# Replacements in a nanobody against an XRE family transcriptional regulator

The binder, a nanobody, covers a surface near the C-terminus of a bacterial XRE family transcriptional regulator. Helices there expose mostly hydrophobic side chains and an arginine, with a short acidic loop and the chain's tail alongside.

Target sequence, possibly one domain of the protein: MMTTKISEIISKYRGDKSLRDFATDLSEKMPESISHQTIKNWEEGIKPQYYTILAIFITYDDWRGAFALEILRVLKPELYKPDPIKSA

Starting nanobody: QVQLQESGGGLVQAGGSLRLSCAASGSPISLYVSTWYRQAPGKQREWVATMYRGGSTDYASSVEGRFTLSRDNAKNTVYLQMNSLKPEDTAVYYCNLRSLRGDYWGQGTQVTVSS

Here is the predicted structure of the unmutated complex.
Amino acid sequence: MMTTKISEIISKYRGDKSLRDFATDLSEKMPESISHQTIKNWEEGIKPQYYTILAIFITYDDWRGAFALEILRVLKPELYKPDPIKSA
Amino acid sequence: QVQLQESGGGLVQAGGSLRLSCAASGSPISLYVSTWYRQAPGKQREWVATMYRGGSTDYASSVEGRFTLSRDNAKNTVYLQMNSLKPEDTAVYYCNLRSLRGDYWGQGTQVTVSS
């Protein structure tokens, strides 16, 4: 079962939008739609497929890209190297 | 590798303006999601504003309409223009650059707004 980190990230970016509106926003420029059921599954702990999230990250340079970036850091923590100097 | 220098803080009267700068070296700033946070004494750090890689922006409701982000890629710097300052804006302001591989933080710059 996927951690609550994914659910927290989705909550942060979805805000007050419905699952359908959020899925529509993510799907706008994607070659295949992302369904509201897929978003619900992610919120409930089903692990997003890496290549789906990577496609979102590559497609968007706005908040949708930032959303995907945060999910990718959860899916691939071995790529993340935090700045050792300070995290104030 | 990537280093940040915040500047532009200081003491200002209520209603005044300041411009904060977050200057980066070691990597182009446009590759990052740039975020300003602030922390007042005895309070939790609070999100202020974000500029995404493509230049679009989002603001906290408490500052929207008064604060404006901008970016100068030639100077590798993100700016936070703060207008109509209130005593409640008093805090240490931190710049954060975020990428897939990690975060970079500045040391913070103090903003003090007197009534």

All structures and binding effects described here come from computation, not measurement. Numbering is sequential along each chain and follows no antibody scheme. Replacements are always in the binder, whose recognition loops are CDR1, CDR2 and CDR3. Each mutant is compared with the parent sequence, meaning the best design so far.

1. The first mutant pairs p.Tyr52Val with p.Leu100Tyr. Tyr52 in CDR2 rests on target Asp62, Trp63 and Ala66, and Leu100 in CDR3 on target Leu72. The calculation strongly disfavors the pair and finds no reliable binding position. Valine may be too short to span the tyrosine's patch, but either replacement could be responsible.

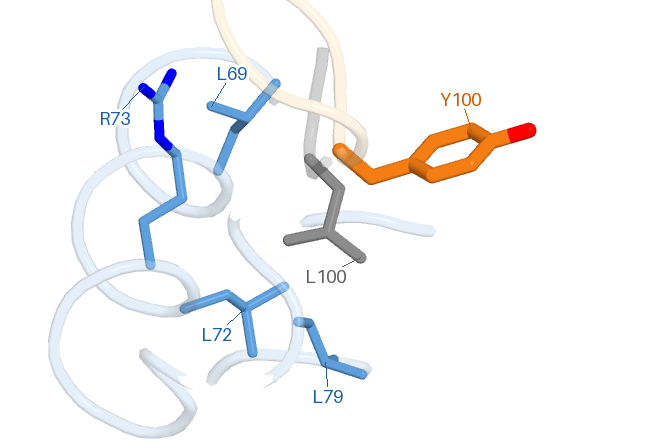
Overlay of p.Leu100Tyr on the earlier pose near target Leu69 and Leu72, with the old side chain gray, the new orange and target residues blue. Dashes in these pictures mark polar contacts in a single prediction; the text follows the consensus of the predictions, so the two can differ.

2. In CDR3, p.Arg101Phe replaces a residue whose backbone hydrogen-bonds to that of target Lys81. This is expected to enhance affinity, and the mutant becomes the parent sequence. Phenylalanine makes the same bond, so the contacts do not explain the gain.

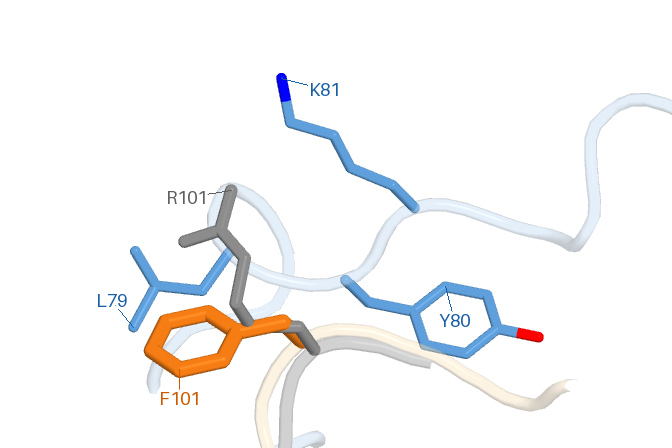
The replacement p.Arg101Phe beside target Leu79, Tyr80 and Lys81.

3. CDR3 receives p.Leu100Phe, p.Phe101Tyr, p.Gly102Pro and p.Asp103Thr. Leu100 lies against target Phe57, Leu69 and Leu72, Phe101 bonds to target Lys81, Gly102 grazes the surface, and Asp103 forms a salt bridge with target Arg73. By the model, this mutant is far less likely to bind. Its placement is uncertain, perhaps because proline distorts the loop just as the salt bridge is removed.

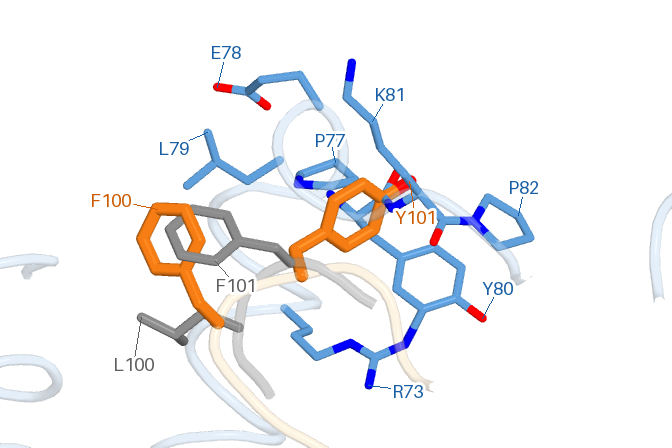
Overlay of p.Leu100Phe and p.Phe101Tyr on the earlier pose, with target Arg73, Tyr80 and Lys81.

4. This mutant combines p.Val33Ile, p.Gly54Asn, p.Arg98Gly and p.Leu100Pro. Val33 in CDR1 hardly reaches target Ala66 and Leu69, and Gly54 shares a backbone hydrogen bond with target Asp61. Arg98 touches target Leu69 close to the likewise positive Arg73, while Leu100 covers target Phe57, Leu69 and Leu72. The modelled interface improves, and all four replacements are carried forward. Ile33 packs against target Phe57, Ala66 and Leu69, and Asn54 adds contact with target Asp61 and Asp62. Gly98 makes little contact, while Pro100 meets target Leu54, Phe57 and Leu72, its backbone bonding to Tyr80. The nanobody also shifts, bringing framework Gln39, Arg45 and Tyr94 onto the target's tail. Fuller packing and relief of charge repulsion are plausible reasons, though no single replacement can be credited.

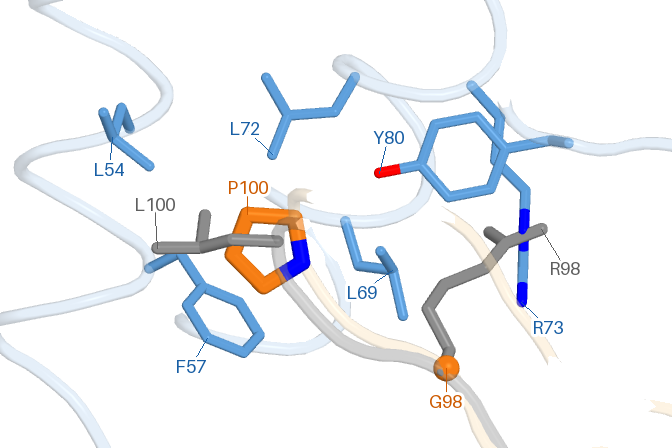
The replacements p.Leu100Pro and p.Arg98Gly near target Leu54, Phe57 and Arg73, with the old binder laid onto the new pose.

5. Next come p.Ile33Val and p.Gly98Phe. Ile33 contacts target Phe57, Ala66 and Leu69, and Gly98 skims target Leu69 and Arg73. The modelled interaction gets much weaker. Phe98 reaches target Leu69, Glu70, Arg73 and Tyr80, but binder Val33, Pro100 and Asn96 lose target Phe57, Leu54 and Arg73, respectively. The ring may gain its contacts by displacing its neighbors.

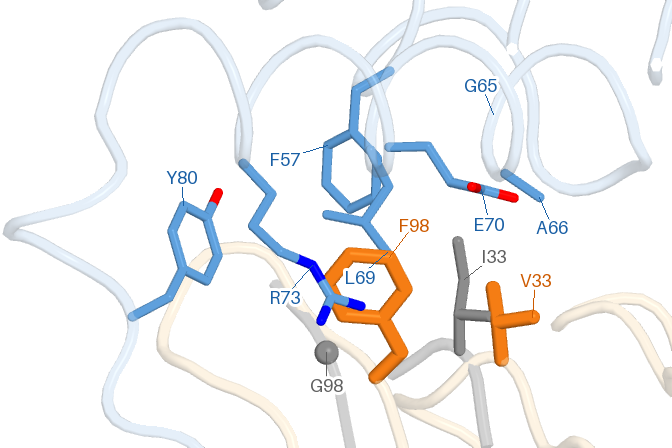
The replacements p.Ile33Val and p.Gly98Phe with target Phe57, Leu69 and Arg73.

6. The replacements here are p.Ile33Leu, p.Arg53Glu, p.Ser99Gly and p.Gly102Leu. Ile33 sits on the hydrophobic patch, and Arg53 hydrogen-bonds to the backbone of target Phe57, Tyr60 and Asp61. The Ser99 backbone bonds to target Tyr80, which Gly102 brushes. A large reduction in affinity is expected, and no dependable complex emerges. One suspect is Glu53, which would bring negative charge to the target's acidic loop.

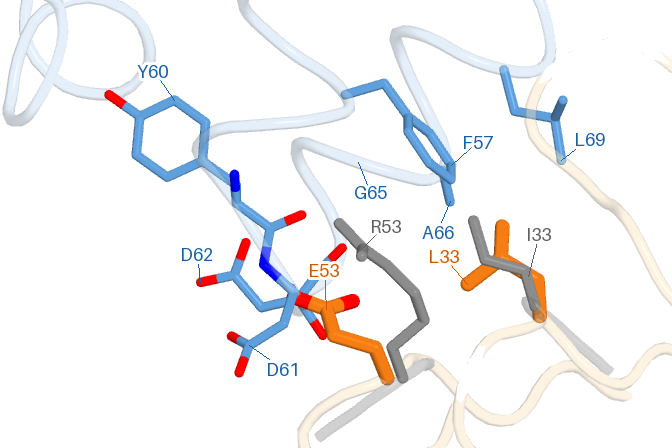
Overlay of p.Arg53Glu and p.Ile33Leu on the earlier pose, with target Phe57, Asp61 and Leu69.

7. On its own, p.Asp103Lys changes the residue that pairs with target Arg73 and leans on Tyr80. Binding becomes much less likely, by the model, with no settled pose. Reversing the charge probably turns attraction to Arg73 into repulsion.

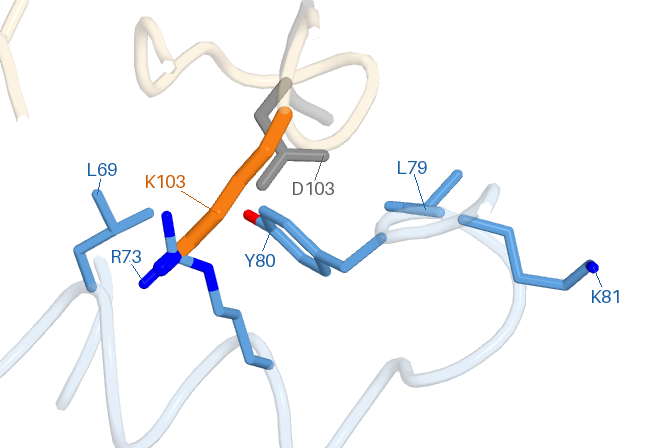
Overlay of p.Asp103Lys on the earlier pose, with target Arg73 and Tyr80.

8. CDR2 receives p.Tyr52His and p.Arg53Ile. Tyr52 covers target Asp62, Trp63 and Ala66, while the Arg53 side chain bonds to the backbone of target Phe57 and Tyr60. The modelled interface deteriorates. His52 misses Ala66, and Ile53 keeps the packing and the backbone bond to target Asp61 but cannot make side-chain hydrogen bonds. Either loss could matter.

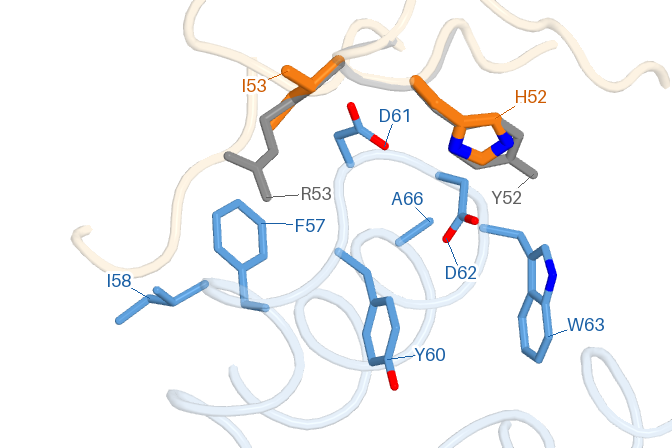
The replacements p.Arg53Ile and p.Tyr52His with target Phe57, Tyr60, Trp63 and Ala66.

9. This mutant carries p.Tyr52Ser, p.Ser99Tyr, p.Pro100Ser and p.Gly102Thr. Tyr52 lies by target Trp63 and Pro100 on target Leu54, Phe57 and Leu72, while Ser99 bonds to target Tyr80 and Gly102 grazes it. The calculation heavily disfavors the combination, leaving its placement unresolved. Swapping two rings for small polar serines probably strips away useful packing.

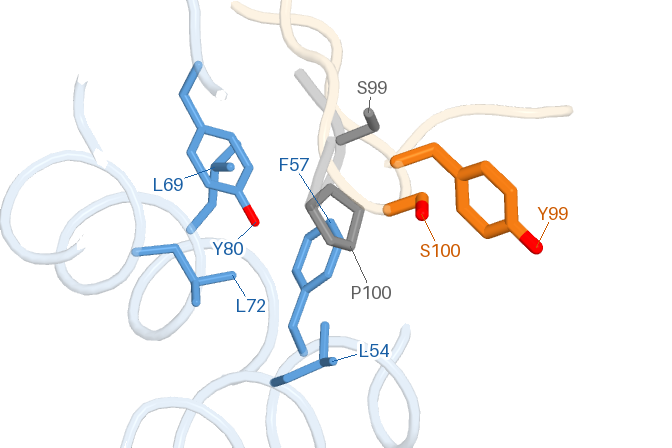
The replacements p.Pro100Ser and p.Ser99Tyr with target Leu54, Phe57, Leu72 and Tyr80.

10. Here p.Thr57Pro accompanies p.Asp103Asn. Binder Thr57 has no persistent target contact, whereas Asp103 pairs with target Arg73 and touches Tyr80. The modelled interaction gets stronger, and both replacements enter the parent sequence. Asn103 stays on Tyr80 and trades the salt bridge for a hydrogen bond to the backbone of target Lys81. Framework Arg45 and Trp105 gain bonds to the tail's backbone, although contacts with target Ile85 and the bond from binder Asn96 to Arg73 disappear. A better fit along the tail may outweigh these losses, and Pro57 could contribute indirectly.

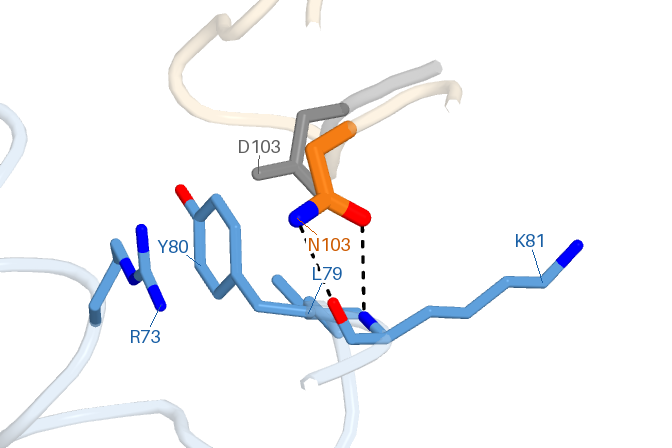
The replacement p.Asp103Asn with target Arg73, Tyr80 and Lys81.

11. With p.Gly98Glu, a side chain appears where glycine only skims target Leu69. This is expected to reduce affinity sharply. Glu98 forms a salt bridge with target Arg73 and contacts Leu69 and Tyr80, yet binder Arg45 and Trp105 lose bonds to the backbone of target Pro82 and Asp83. Even a complementary charge seems unable to make up for the space or flexibility that glycine provides.

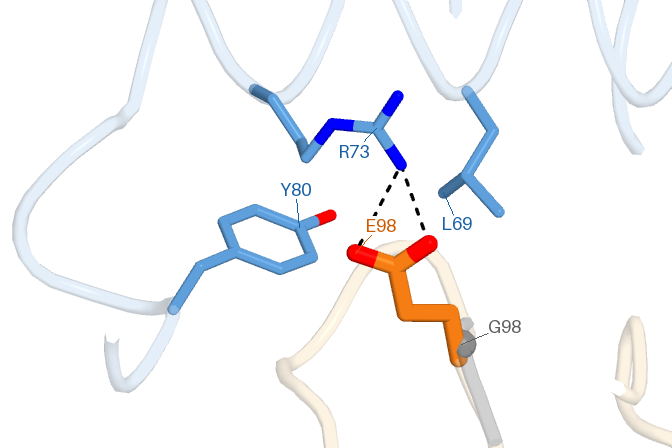
The replacement p.Gly98Glu with target Leu69, Arg73 and Tyr80.

12. Next, p.Tyr52Asn joins p.Asn103Phe. Tyr52 spans target Asp62, Trp63 and Ala66, and Asn103 touches target Tyr80 and bonds to Lys81. The modelled interface deteriorates badly. Asn52 retains only Asp62, while Phe103 meets target Leu69, Arg73 and Tyr80 without the hydrogen bond. The added packing apparently fails to cover the losses.

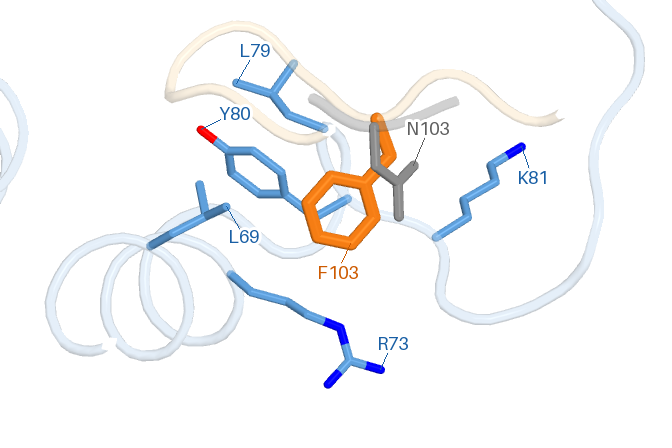
The replacement p.Asn103Phe with target Leu69, Arg73, Tyr80 and Lys81.

13. The single replacement p.Ser99Pro alters a residue whose backbone hydrogen-bonds to target Tyr80. The mutant is far less likely to bind, by the model, and cannot be placed reliably. Proline lacks an amide hydrogen and restricts backbone angles, so it may break that bond or misshape the loop.

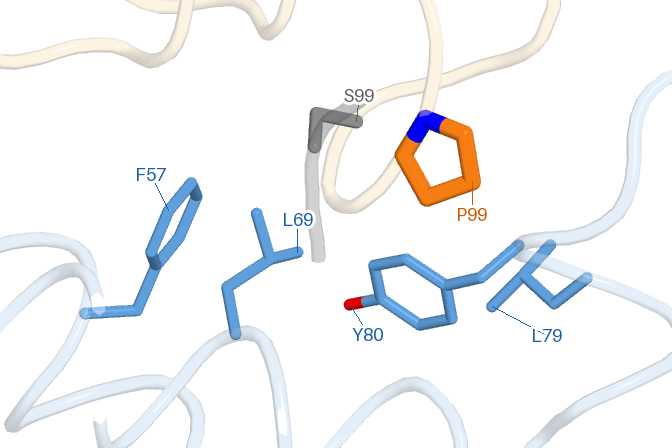
The replacement p.Ser99Pro with target Phe57, Leu69 and Tyr80.

14. CDR3 now takes p.Gly98Val and p.Pro100Trp. Gly98 lightly touches target Leu69, and Pro100 fits against target Leu54, Phe57 and Leu72. The pair is strongly disfavored by the calculation. Val98 contacts target Leu69 and Tyr80, but Trp100 loses Leu72, binder Ile33 leaves Phe57, and framework bonds to the tail are lost. The extra bulk probably keeps the nanobody from seating closely.

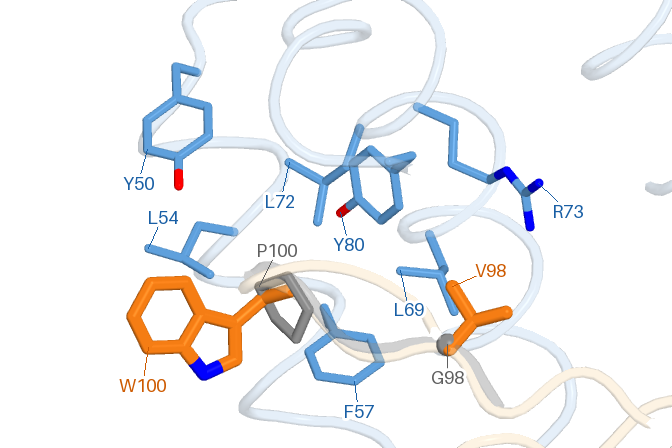
The replacements p.Pro100Trp and p.Gly98Val with target Leu54, Phe57, Leu69 and Leu72.

15. This mutant combines p.Leu31Tyr, p.Arg53Gln, p.Asn54Val and p.Ser99Ile. Leu31 in CDR1 just reaches target Phe57, Arg53 and Asn54 hold the loop around target Asp61, and Ser99 bonds to target Tyr80. The modelled interaction becomes far weaker, with no trustworthy pose. Disturbed CDR2 hydrogen bonding is one possible cause among several.

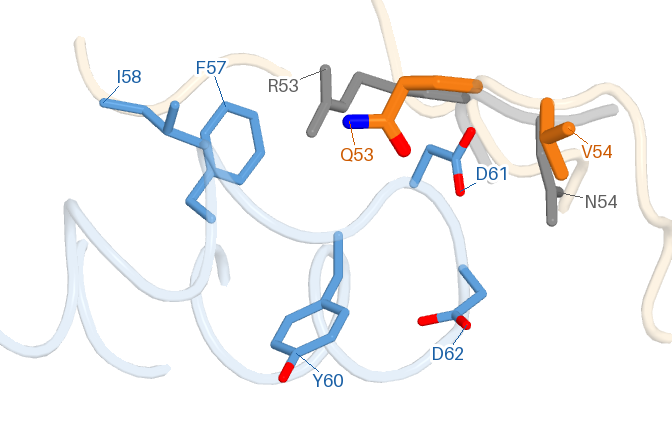
The replacements p.Arg53Gln and p.Asn54Val with target Phe57, Tyr60 and Asp61.

16. In CDR2, p.Arg53Gly comes with p.Asn54Ser. Both old residues bond to target Asp61, with Arg53 also engaging target Phe57 and Tyr60, and Asn54 target Asp62. Affinity is expected to fall steeply, and the arrangement of the complex is uncertain. Loss of arginine's hydrogen bonds is a likely reason, consistent with the other mutants at position 53, though none isolates it.

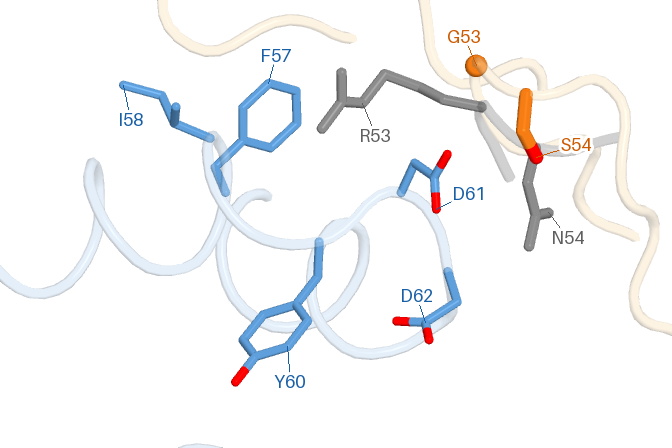
The replacements p.Arg53Gly and p.Asn54Ser with target Phe57, Asp61 and Asp62.

17. CDR3 receives p.Gly98Ser, p.Phe101Leu, p.Gly102Ile and p.Asn103Lys. Gly98 grazes target Leu69, Phe101 and Gly102 brush target Leu79 and Tyr80, and Asn103 bonds to target Lys81. The calculation disfavors this mutant by a wide margin and yields no convincing placement. Lysine near target Arg73 and the loss of both glycines could each contribute.

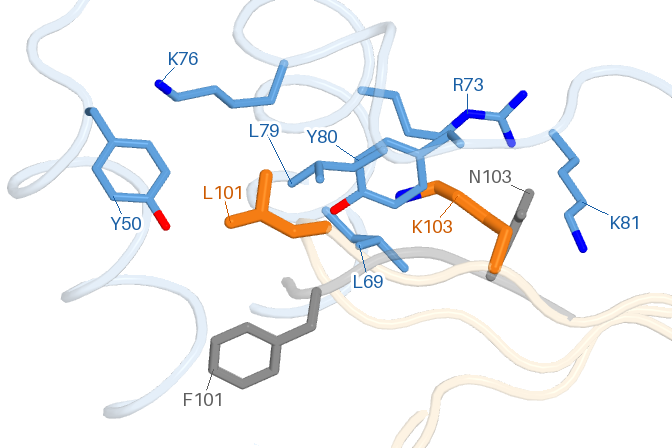
Overlay of p.Asn103Lys and p.Phe101Leu on the earlier pose, with target Arg73, Tyr80 and Lys81.

The best design overall is mutant 10, carrying p.Val33Ile, p.Gly54Asn, p.Thr57Pro, p.Arg98Gly, p.Leu100Pro, p.Arg101Phe and p.Asp103Asn. The calculation favors it far above the starting nanobody and predicts its interface with confidence.

Final sequence: QVQLQESGGGLVQAGGSLRLSCAASGSPISLYISTWYRQAPGKQREWVATMYRNGSPDYASSVEGRFTLSRDNAKNTVYLQMNSLKPEDTAVYYCNLGSPFGNYWGQGTQVTVSS

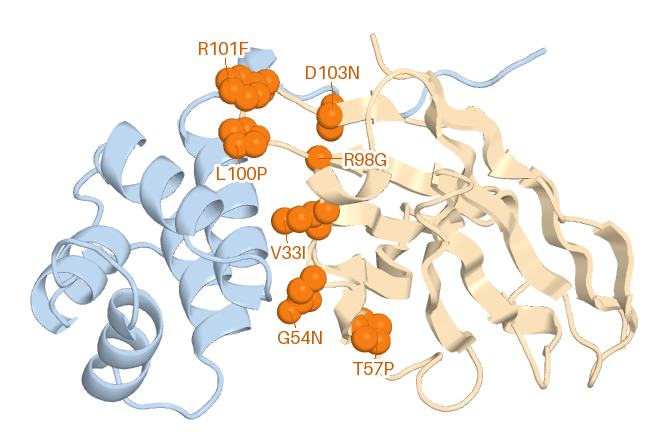
The whole final complex, with the target pale blue, the binder pale orange and side chains that differ from the start as orange spheres.

The predictions favor a binder that holds three parts of this target. On the helical patch around target Phe57, they favor compact hydrophobic side chains, here Ile33 and Pro100. At the acidic loop, they favor the broad ring of Tyr52, the long hydrogen-bond donor Arg53 and the polar Asn54. Along the tail, they favor hydrogen bonds from the Ser99 and Pro100 backbones and from a neutral Asn103, supported by framework Arg45, Tyr94 and Trp105. Phenylalanine is preferred to arginine at binder position 101, despite making little contact.

The clearest things to avoid in the binder, each tested alone, are glutamate at 98, proline at 99 and lysine at 103. Combined mutants also argue, less directly, for keeping Gly98, Tyr52 and Arg53. On this modelled surface, a larger side chain that gains contacts locally often costs others elsewhere.